User: The target is a DUF4375 domain-containing protein from Gammaproteobacteria.

Target sequence: MSIDIDSILDKGLSQEENLTDVEWPVFVLAYFESIADMEGWDHFFTYSMNWYSAMYDLLRRASDFNSLRILQDYKNHFSQLGVEFTAQAIDNYLTEASDDYFTNCPDWRDKFNDYSEQRWELVSEYYKSIGVELKT

Starting minibinder: MSEEVLEAVKELLDAVEKYIDEIDMDERVANFLKELHRKYPNKKVSMIILSFLDSFLRYRARRVKDPEKKKVVEELLKRTQELMEEVEKQ

Computed backbone of the complex, before any changes:
Amino acid sequence: MSIDIDSILDKGLSQEENLTDVEWPVFVLAYFESIADMEGWDHFFTYSMNWYSAMYDLLRRASDFNSLRILQDYKNHFSQLGVEFTAQAIDNYLTEASDDYFTNCPDWRDKFNDYSEQRWELVSEYYKSIGVELKT
Amino acid sequence: MSEEVLEAVKELLDAVEKYIDEIDMDERVANFLKELHRKYPNKKVSMIILSFLDSFLRYRARRVKDPEKKKVVEELLKRTQELMEEVEKQ
Repeated sequence: MSIDIDSILDKGLSQEENLTDVEWPVFVLAYFESIADMEGWDHFFTYSMNWYSAMYDLLRRASDFNSLRILQDYKNHFSQLGVEFTAQAIDNYLTEASDDYFTNCPDWRDKFNDYSEQRWELVSEYYKSIGVELKT
Repeated sequence: MSEEVLEAVKELLDAVEKYIDEIDMDERVANFLKELHRKYPNKKVSMIILSFLDSFLRYRARRVKDPEKKKVVEELLKRTQELMEEVEKQ
């Protein structure tokens, strides 16, 4: 079985109901690296939080510990501010956040993007182990 | 999605581009949203676009000091929110 990542992104954005369970985590990860990268992580976690677990579970199965660490650091960032890791709590906090907050935020996106090539190698190895070929 | 609602989203994105300096948006983001709408003219992507504009314009409305710029931000925000209601009904 062979899956093209760009085709999965297109399918998820045009006909989400046609994504299989195997394809769904790939769609979320591709979305995260493209749309969420452009619009900002804060937007993803306030509007698409319910997709996060699919991506996180894929990265865990692929043993992508570098990506998982960065995502956990992002979550812990809110924990240290006393903000529950839910879409509503994050949205409430960001609505009231000062300009200093946004100026001083760590570079979560840049750090995550540094691992993109390694990430897809690990994800591709995982899918190969279950009989699926990912094409970039 | 009705053609009328899709055209309204496109008109909003054209207005965002026209007033890009007033709302202080990165031109690359505005262009990305226009391409996203062109490529995926559907409810899901329209809501992705509109939810981003809602968040962005709410943030700008709190920050902008110039009354003329503030008026532009608030008008675009109102239109964004109206379209979100229309798209949700589709």

Model: Every structure and outcome here is a computed view of the interface, with nothing measured in a lab.

User: What do F32→Y, K44→F and R62→K do together in the binder?

Model: Predicted affinity is higher, and this becomes the baseline. In helix 2, Y32 keeps phenylalanine's contacts with target I35 and M38. In helix 3, F44 gives up lysine's salt bridge to target E16 and lies against E16 and F27, a plausible aromatic pairing. K62 trades a hydrogen bond to the target's T95 backbone for a salt bridge with E96. No single substitution can take the credit.

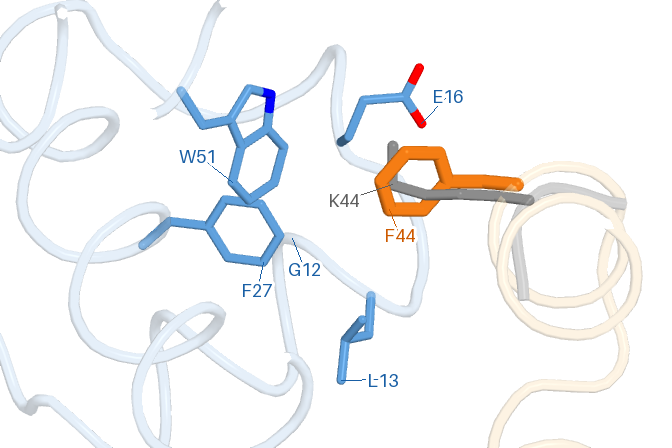
K44→F beside target L13, E16, F27 and W51, with the old side chain gray, the new one orange and target residues blue. Here and below, any dashes link polar atoms that lie close in one sampled model; the text follows the consensus of the predictions, so the two can differ.

User: And V29→T, in helix 2?

Model: The design ranks about the same, so V29 stays. Threonine replaces nonpolar contact with target M38 by a hydrogen bond to its backbone, apparently an even trade.

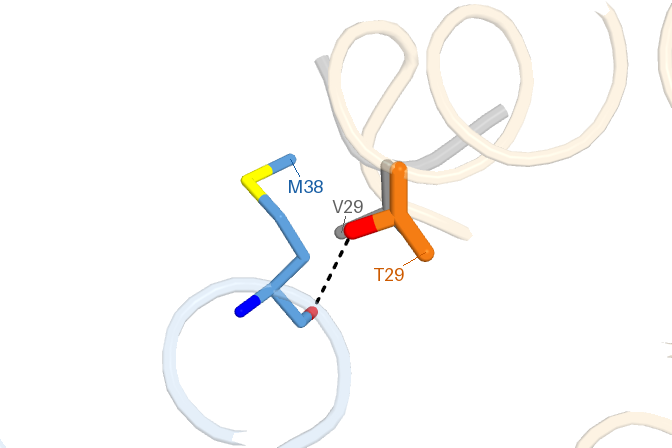
V29→T beside target M38.

User: What about I48→V, F52→L and R58→F in helix 3?

Model: The modelled interaction gets weaker, and the baseline holds. The shorter V48 hardly reaches target Y31. L52 keeps target E39 and H43 but loses Y47, while F58 rests on target T95 without arginine's salt bridge to D91. Any of these could contribute.

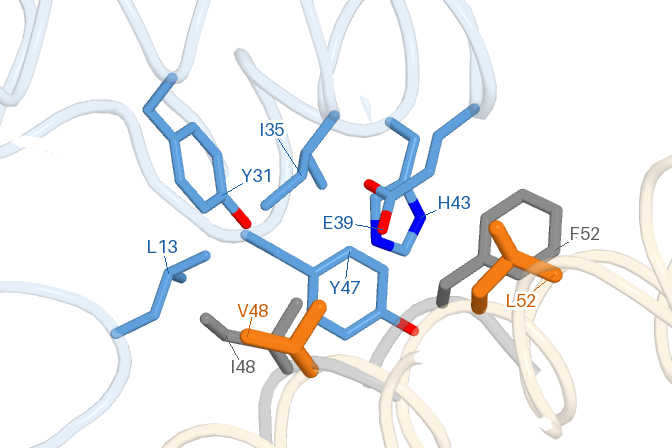
F52→L and I48→V near target Y31, E39, H43 and Y47.

User: How does N42→D fare in the loop before helix 3?

Model: It brings a large predicted loss and is dropped. N42 hydrogen-bonds to the backbone of target L13 and S14, whereas the variant cannot be placed reliably on the target. Aspartate lacks the amide's donor group and brings negative charge near target E16 and E17, either of which may explain this.

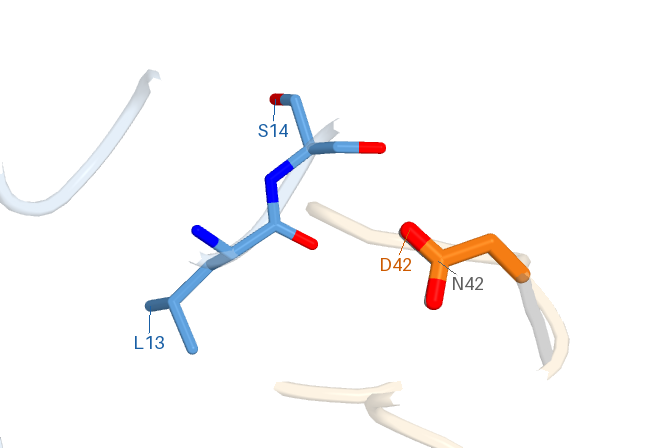
N42→D near target L13 and S14, with the variant laid onto the earlier pose.

User: What happens with Y59→I, in helix 3?

Model: Predicted affinity hardly moves, so Y59 remains. Isoleucine still touches target H43, L94 and T95, but loses the hydrogen bond to D91. Neither the ring nor its hydroxyl seems essential.

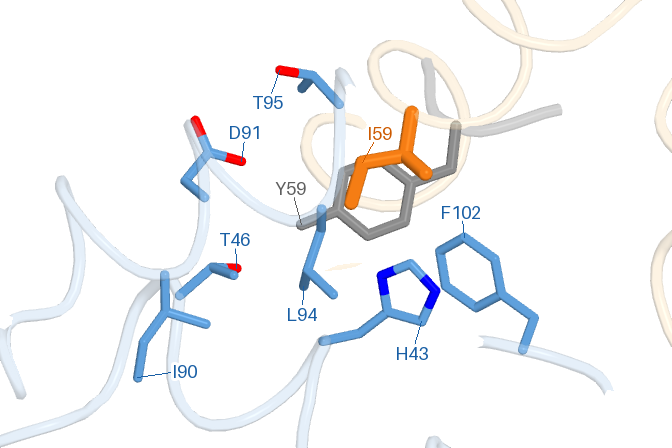
Y59→I among target H43, D91, L94 and T95.

User: And F52→M?

Model: The ranking is essentially unchanged, and F52 stays. Methionine retains target E39 and H43, loses Y47, and its backbone hydrogen-bonds to H43. A long, flexible nonpolar chain can apparently stand in for the ring.

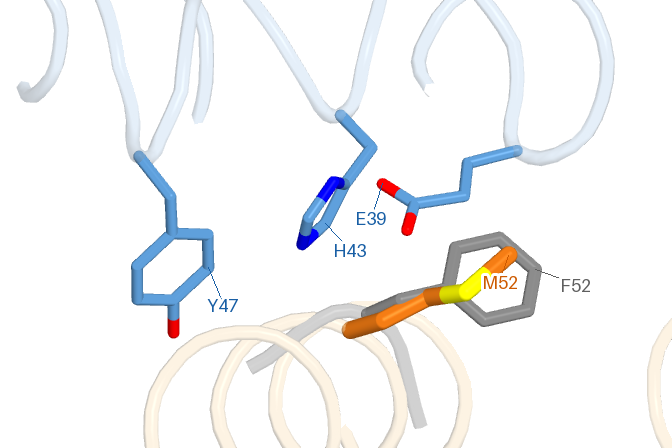
F52→M beside target E39, H43 and Y47.

User: What does V29→I do?

Model: It is expected to enhance affinity and joins the baseline. Both residues contact target M38, but isoleucine's extra carbon may fit the methionine more snugly. Binder D54, S55 and R58 also pick up contacts with target Y47, so the benefit may be partly indirect.

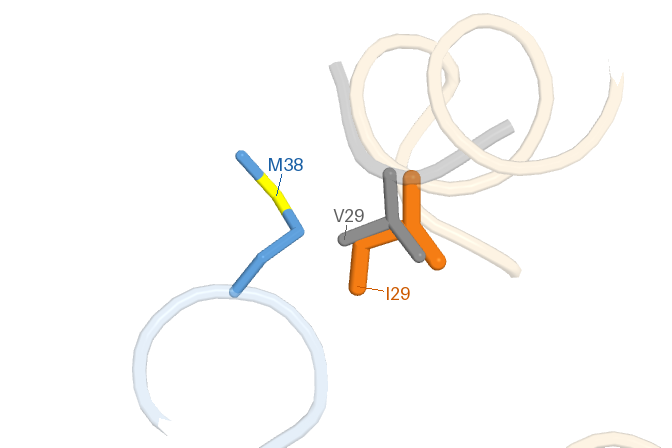
V29→I next to target M38.

User: How about Y59→R?

Model: The modelled interaction gets stronger, and R59 is carried forward. Arginine keeps contact with target L94 and T95, turns the hydrogen bond with D91 into a salt bridge, and hydrogen-bonds to T46. Since isoleucine only matches tyrosine, the advantage probably comes from a charged tip suited to this acidic surface.

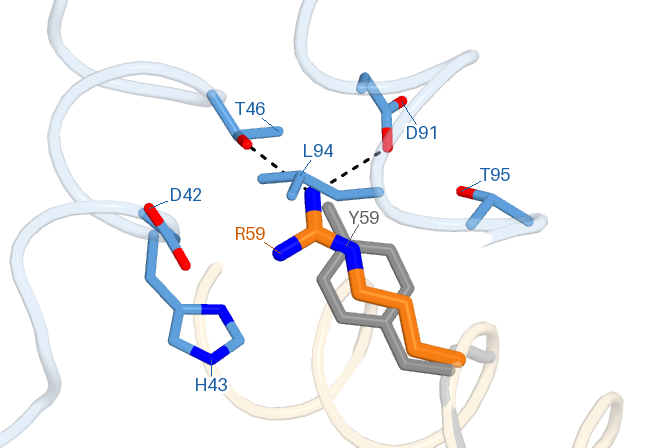
Y59→R among target T46, D91, L94 and T95.

User: What about E17→D in the binder's helix 1?

Model: No real change is predicted, and it is not adopted. Neither residue makes a lasting contact with the target, and the charge is the same.

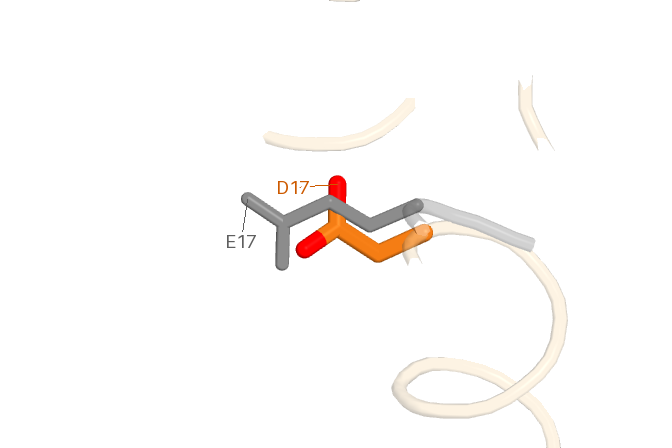
E17→D, with no target residue near enough to draw.

User: And R58→W?

Model: Predicted affinity is much lower, so R58 stays. Arginine forms a salt bridge with target D91 and a hydrogen bond to T95, while tryptophan merely leans on T95. Binder D54 also loses target Y47. Bulk seems a poor replacement for charge here.

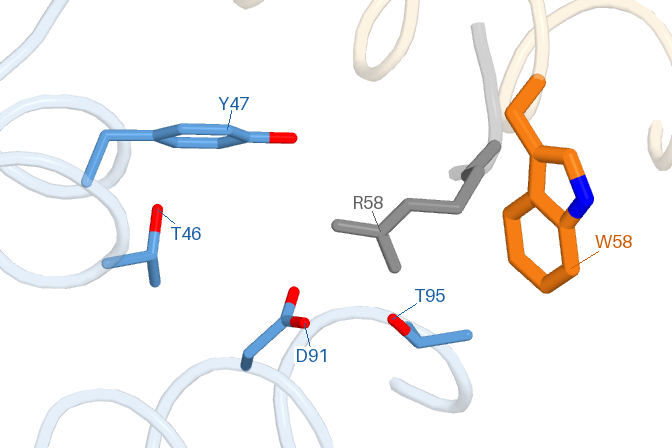
R58→W near target Y47, D91 and T95.

User: What does V45→Y do in helix 3?

Model: It ranks far lower and is discarded. Both side chains touch target L13, so the contacts do not explain the drop. The ring may simply be too large for the space.

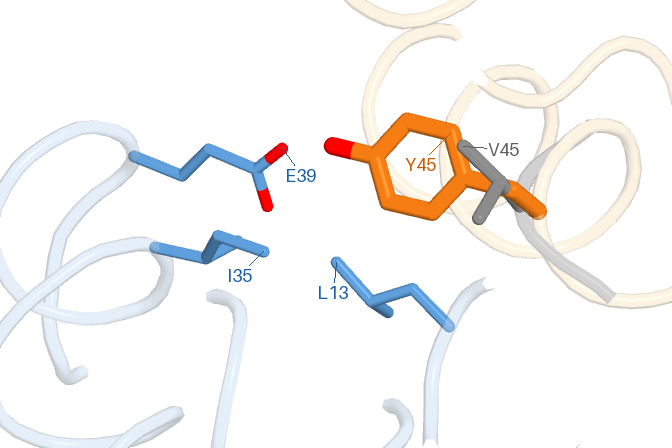
V45→Y near target L13, I35 and E39.

User: How do H37→F, I48→L and K62→V fare together?

Model: They leave predicted affinity about level, and none is kept. Binder position 37 stays off the interface. L48 retains target Y31 and adds W51, while V62 loses the salt bridge to target E96 and only grazes T95. The effects could be small or could cancel.

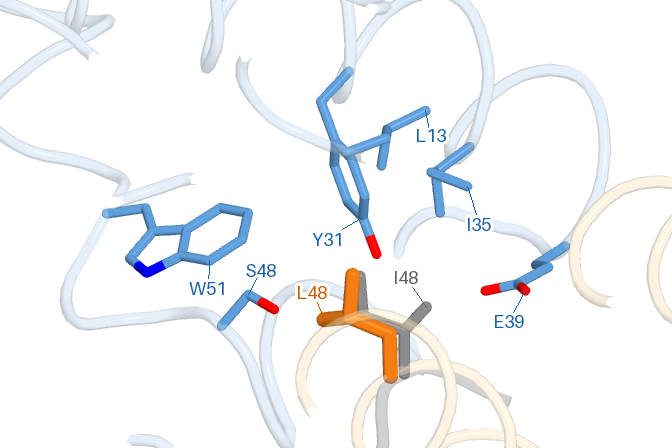
I48→L near target Y31 and W51.

User: What about F44→M, F52→V and R59→E?

Model: That round gives a large predicted loss, leaving the baseline intact. M44 keeps target L13, E16 and W51 but misses F27, and V52 still meets target E39 and H43. E59 forfeits arginine's links to target T46 and D91 and puts negative charge near D99. Repulsion is a likely contributor, though this round cannot isolate it.

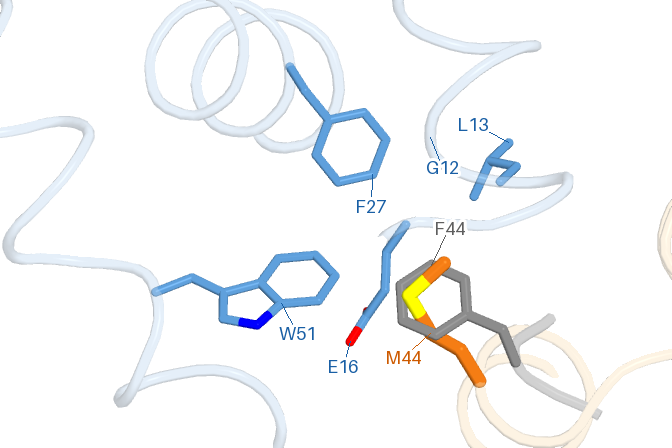
F44→M among target L13, E16, F27 and W51.

User: And K62→V alone?

Model: It ranks on a par with the baseline, which keeps K62. Valine loses the salt bridge and most contact with target T95 and E96, so that ion pair appears dispensable. This also suggests that H37→F and I48→L together are roughly neutral.

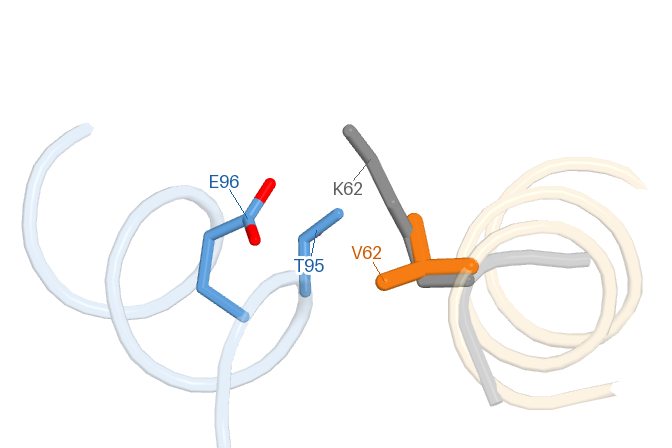
K62→V beside target T95 and E96.

User: What happens with R28→V, Y32→R and V45→Q?

Model: The modelled interaction gets much weaker, and the set is dropped. V28 loses a marginal contact with target M38, R32 abandons target I35 and M38, and Q45 swaps nonpolar contact with target L13 for a hydrogen bond to its backbone. The binder shifts, and its Y40 lets go of target D10 and L13. Polar side chains may suit these greasy spots poorly, but the causes cannot be separated.

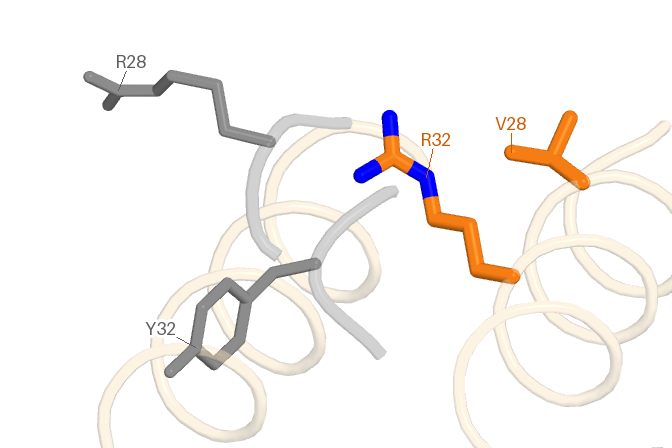
Y32→R and R28→V, with the old binder laid onto the new pose and no target residue close enough to draw.

User: How does N42→K compare?

Model: Predicted affinity is much the same, so N42 remains. Lysine loses the hydrogen bond to target L13, keeps the one to the S14 backbone, and forms salt bridges with E16 and E17. Set beside aspartate, this suggests the site accepts a neutral or positive donor but not an acid.

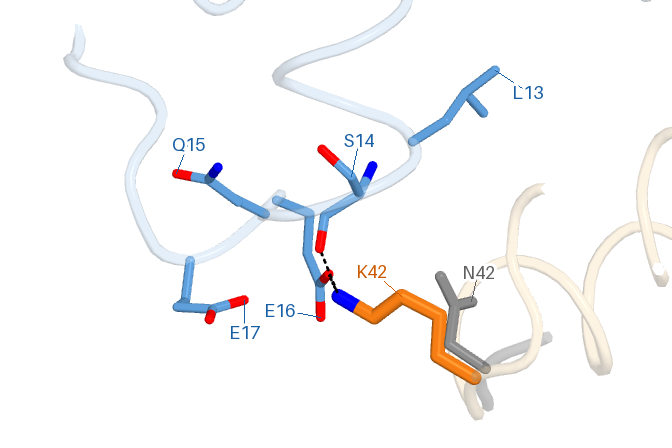
N42→K near target L13, S14, E16 and E17.

User: What about R28→M, F52→K and D54→L?

Model: They are expected to reduce affinity sharply and are left out. M28 does not engage the target, K52 keeps target E39 but loses H43, and L54 cannot make aspartate's hydrogen bond to target Y47. Binder S55, R58 and R59 lose hydrogen bonds too, hinting at a wider loosening of helix 3.

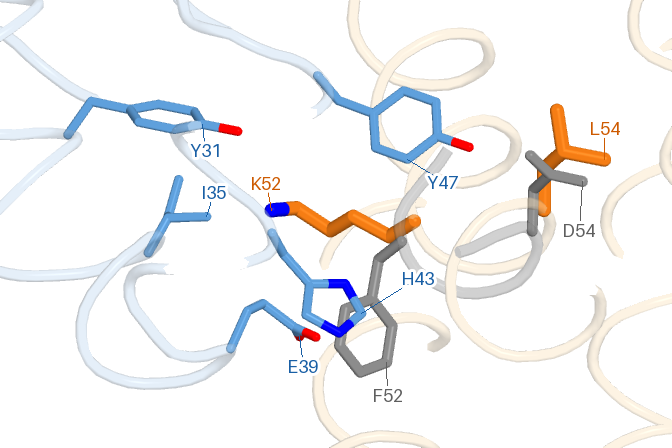
F52→K and D54→L near target E39, H43 and Y47.

User: And I29→V, R58→V and R59→D?

Model: The design ranks lower, and the baseline stands. V29 only brushes target M38, while V58 and D59 fall out of contact, removing the salt bridges to target D91. This fits the single substitutions at those positions, though each one's share is unknown.

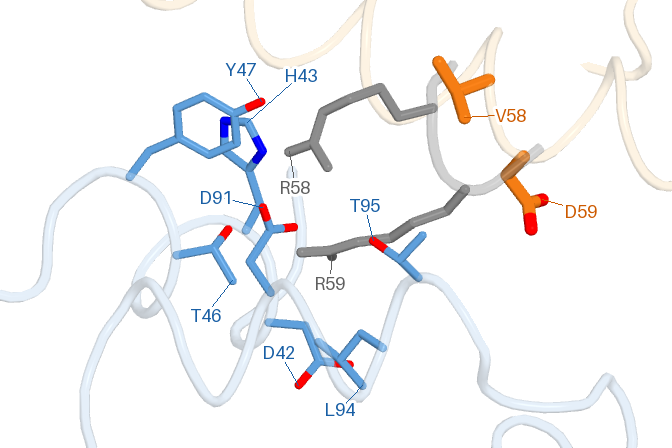
R59→D and R58→V near target T46, D91 and T95.

User: What does I29→T do?

Model: Predicted affinity is lower, so I29 stays. Threonine scarcely reaches target M38. It matches valine in the earlier round, and both trail isoleucine, which suggests that extra nonpolar reach matters.

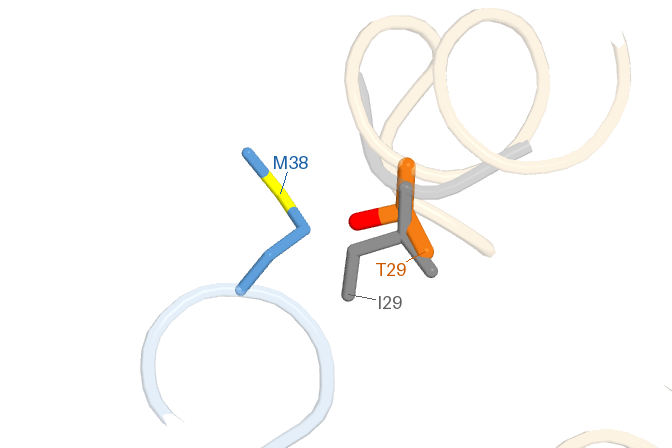
I29→T beside target M38.

User: Which design is best overall, and what does this target want?

Model: The best carries V29→I, F32→Y, K44→F, Y59→R and R62→K. It ranks far higher than the start, with a confidently modelled interface.

Final sequence: MSEEVLEAVKELLDAVEKYIDEIDMDERIANYLKELHRKYPNKFVSMIILSFLDSFLRRRAKRVKDPEKKKVVEELLKRTQELMEEVEKQ

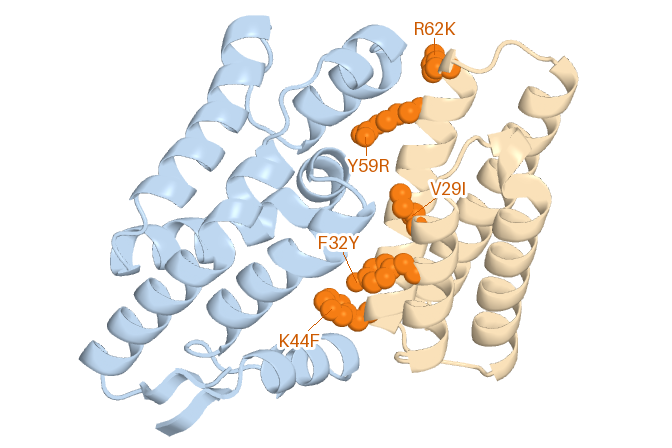
The final complex, with the target pale blue, the binder pale orange and the side chains that differ from the start as orange spheres.

The predictions favor nonpolar contact along one stretch of the target: binder I29 and an aromatic at 32 against M38 and I35, F44 near F27 and W51, a compact V45 on L13, and isoleucine or leucine at 48 on Y31. Binder position 52 accepts phenylalanine or methionine against target E39 and H43.

The acidic patch around target D91 favors arginine at binder positions 58 and 59, while the charge at 62 looks optional. In the binder's loop, Y40 meets target D10, and 42 suits a donor such as asparagine or lysine. Binder D54, S55 and R63 add polar links to target Y47, H43 and D99, though none is tested alone.

The predictions argue against aspartate at binder position 42, tyrosine at 45, tryptophan at 58 and smaller side chains at 29. Acids at 59 and polar replacements at 32, 45 and 52 also look unfavorable, but that evidence comes only from combined substitutions.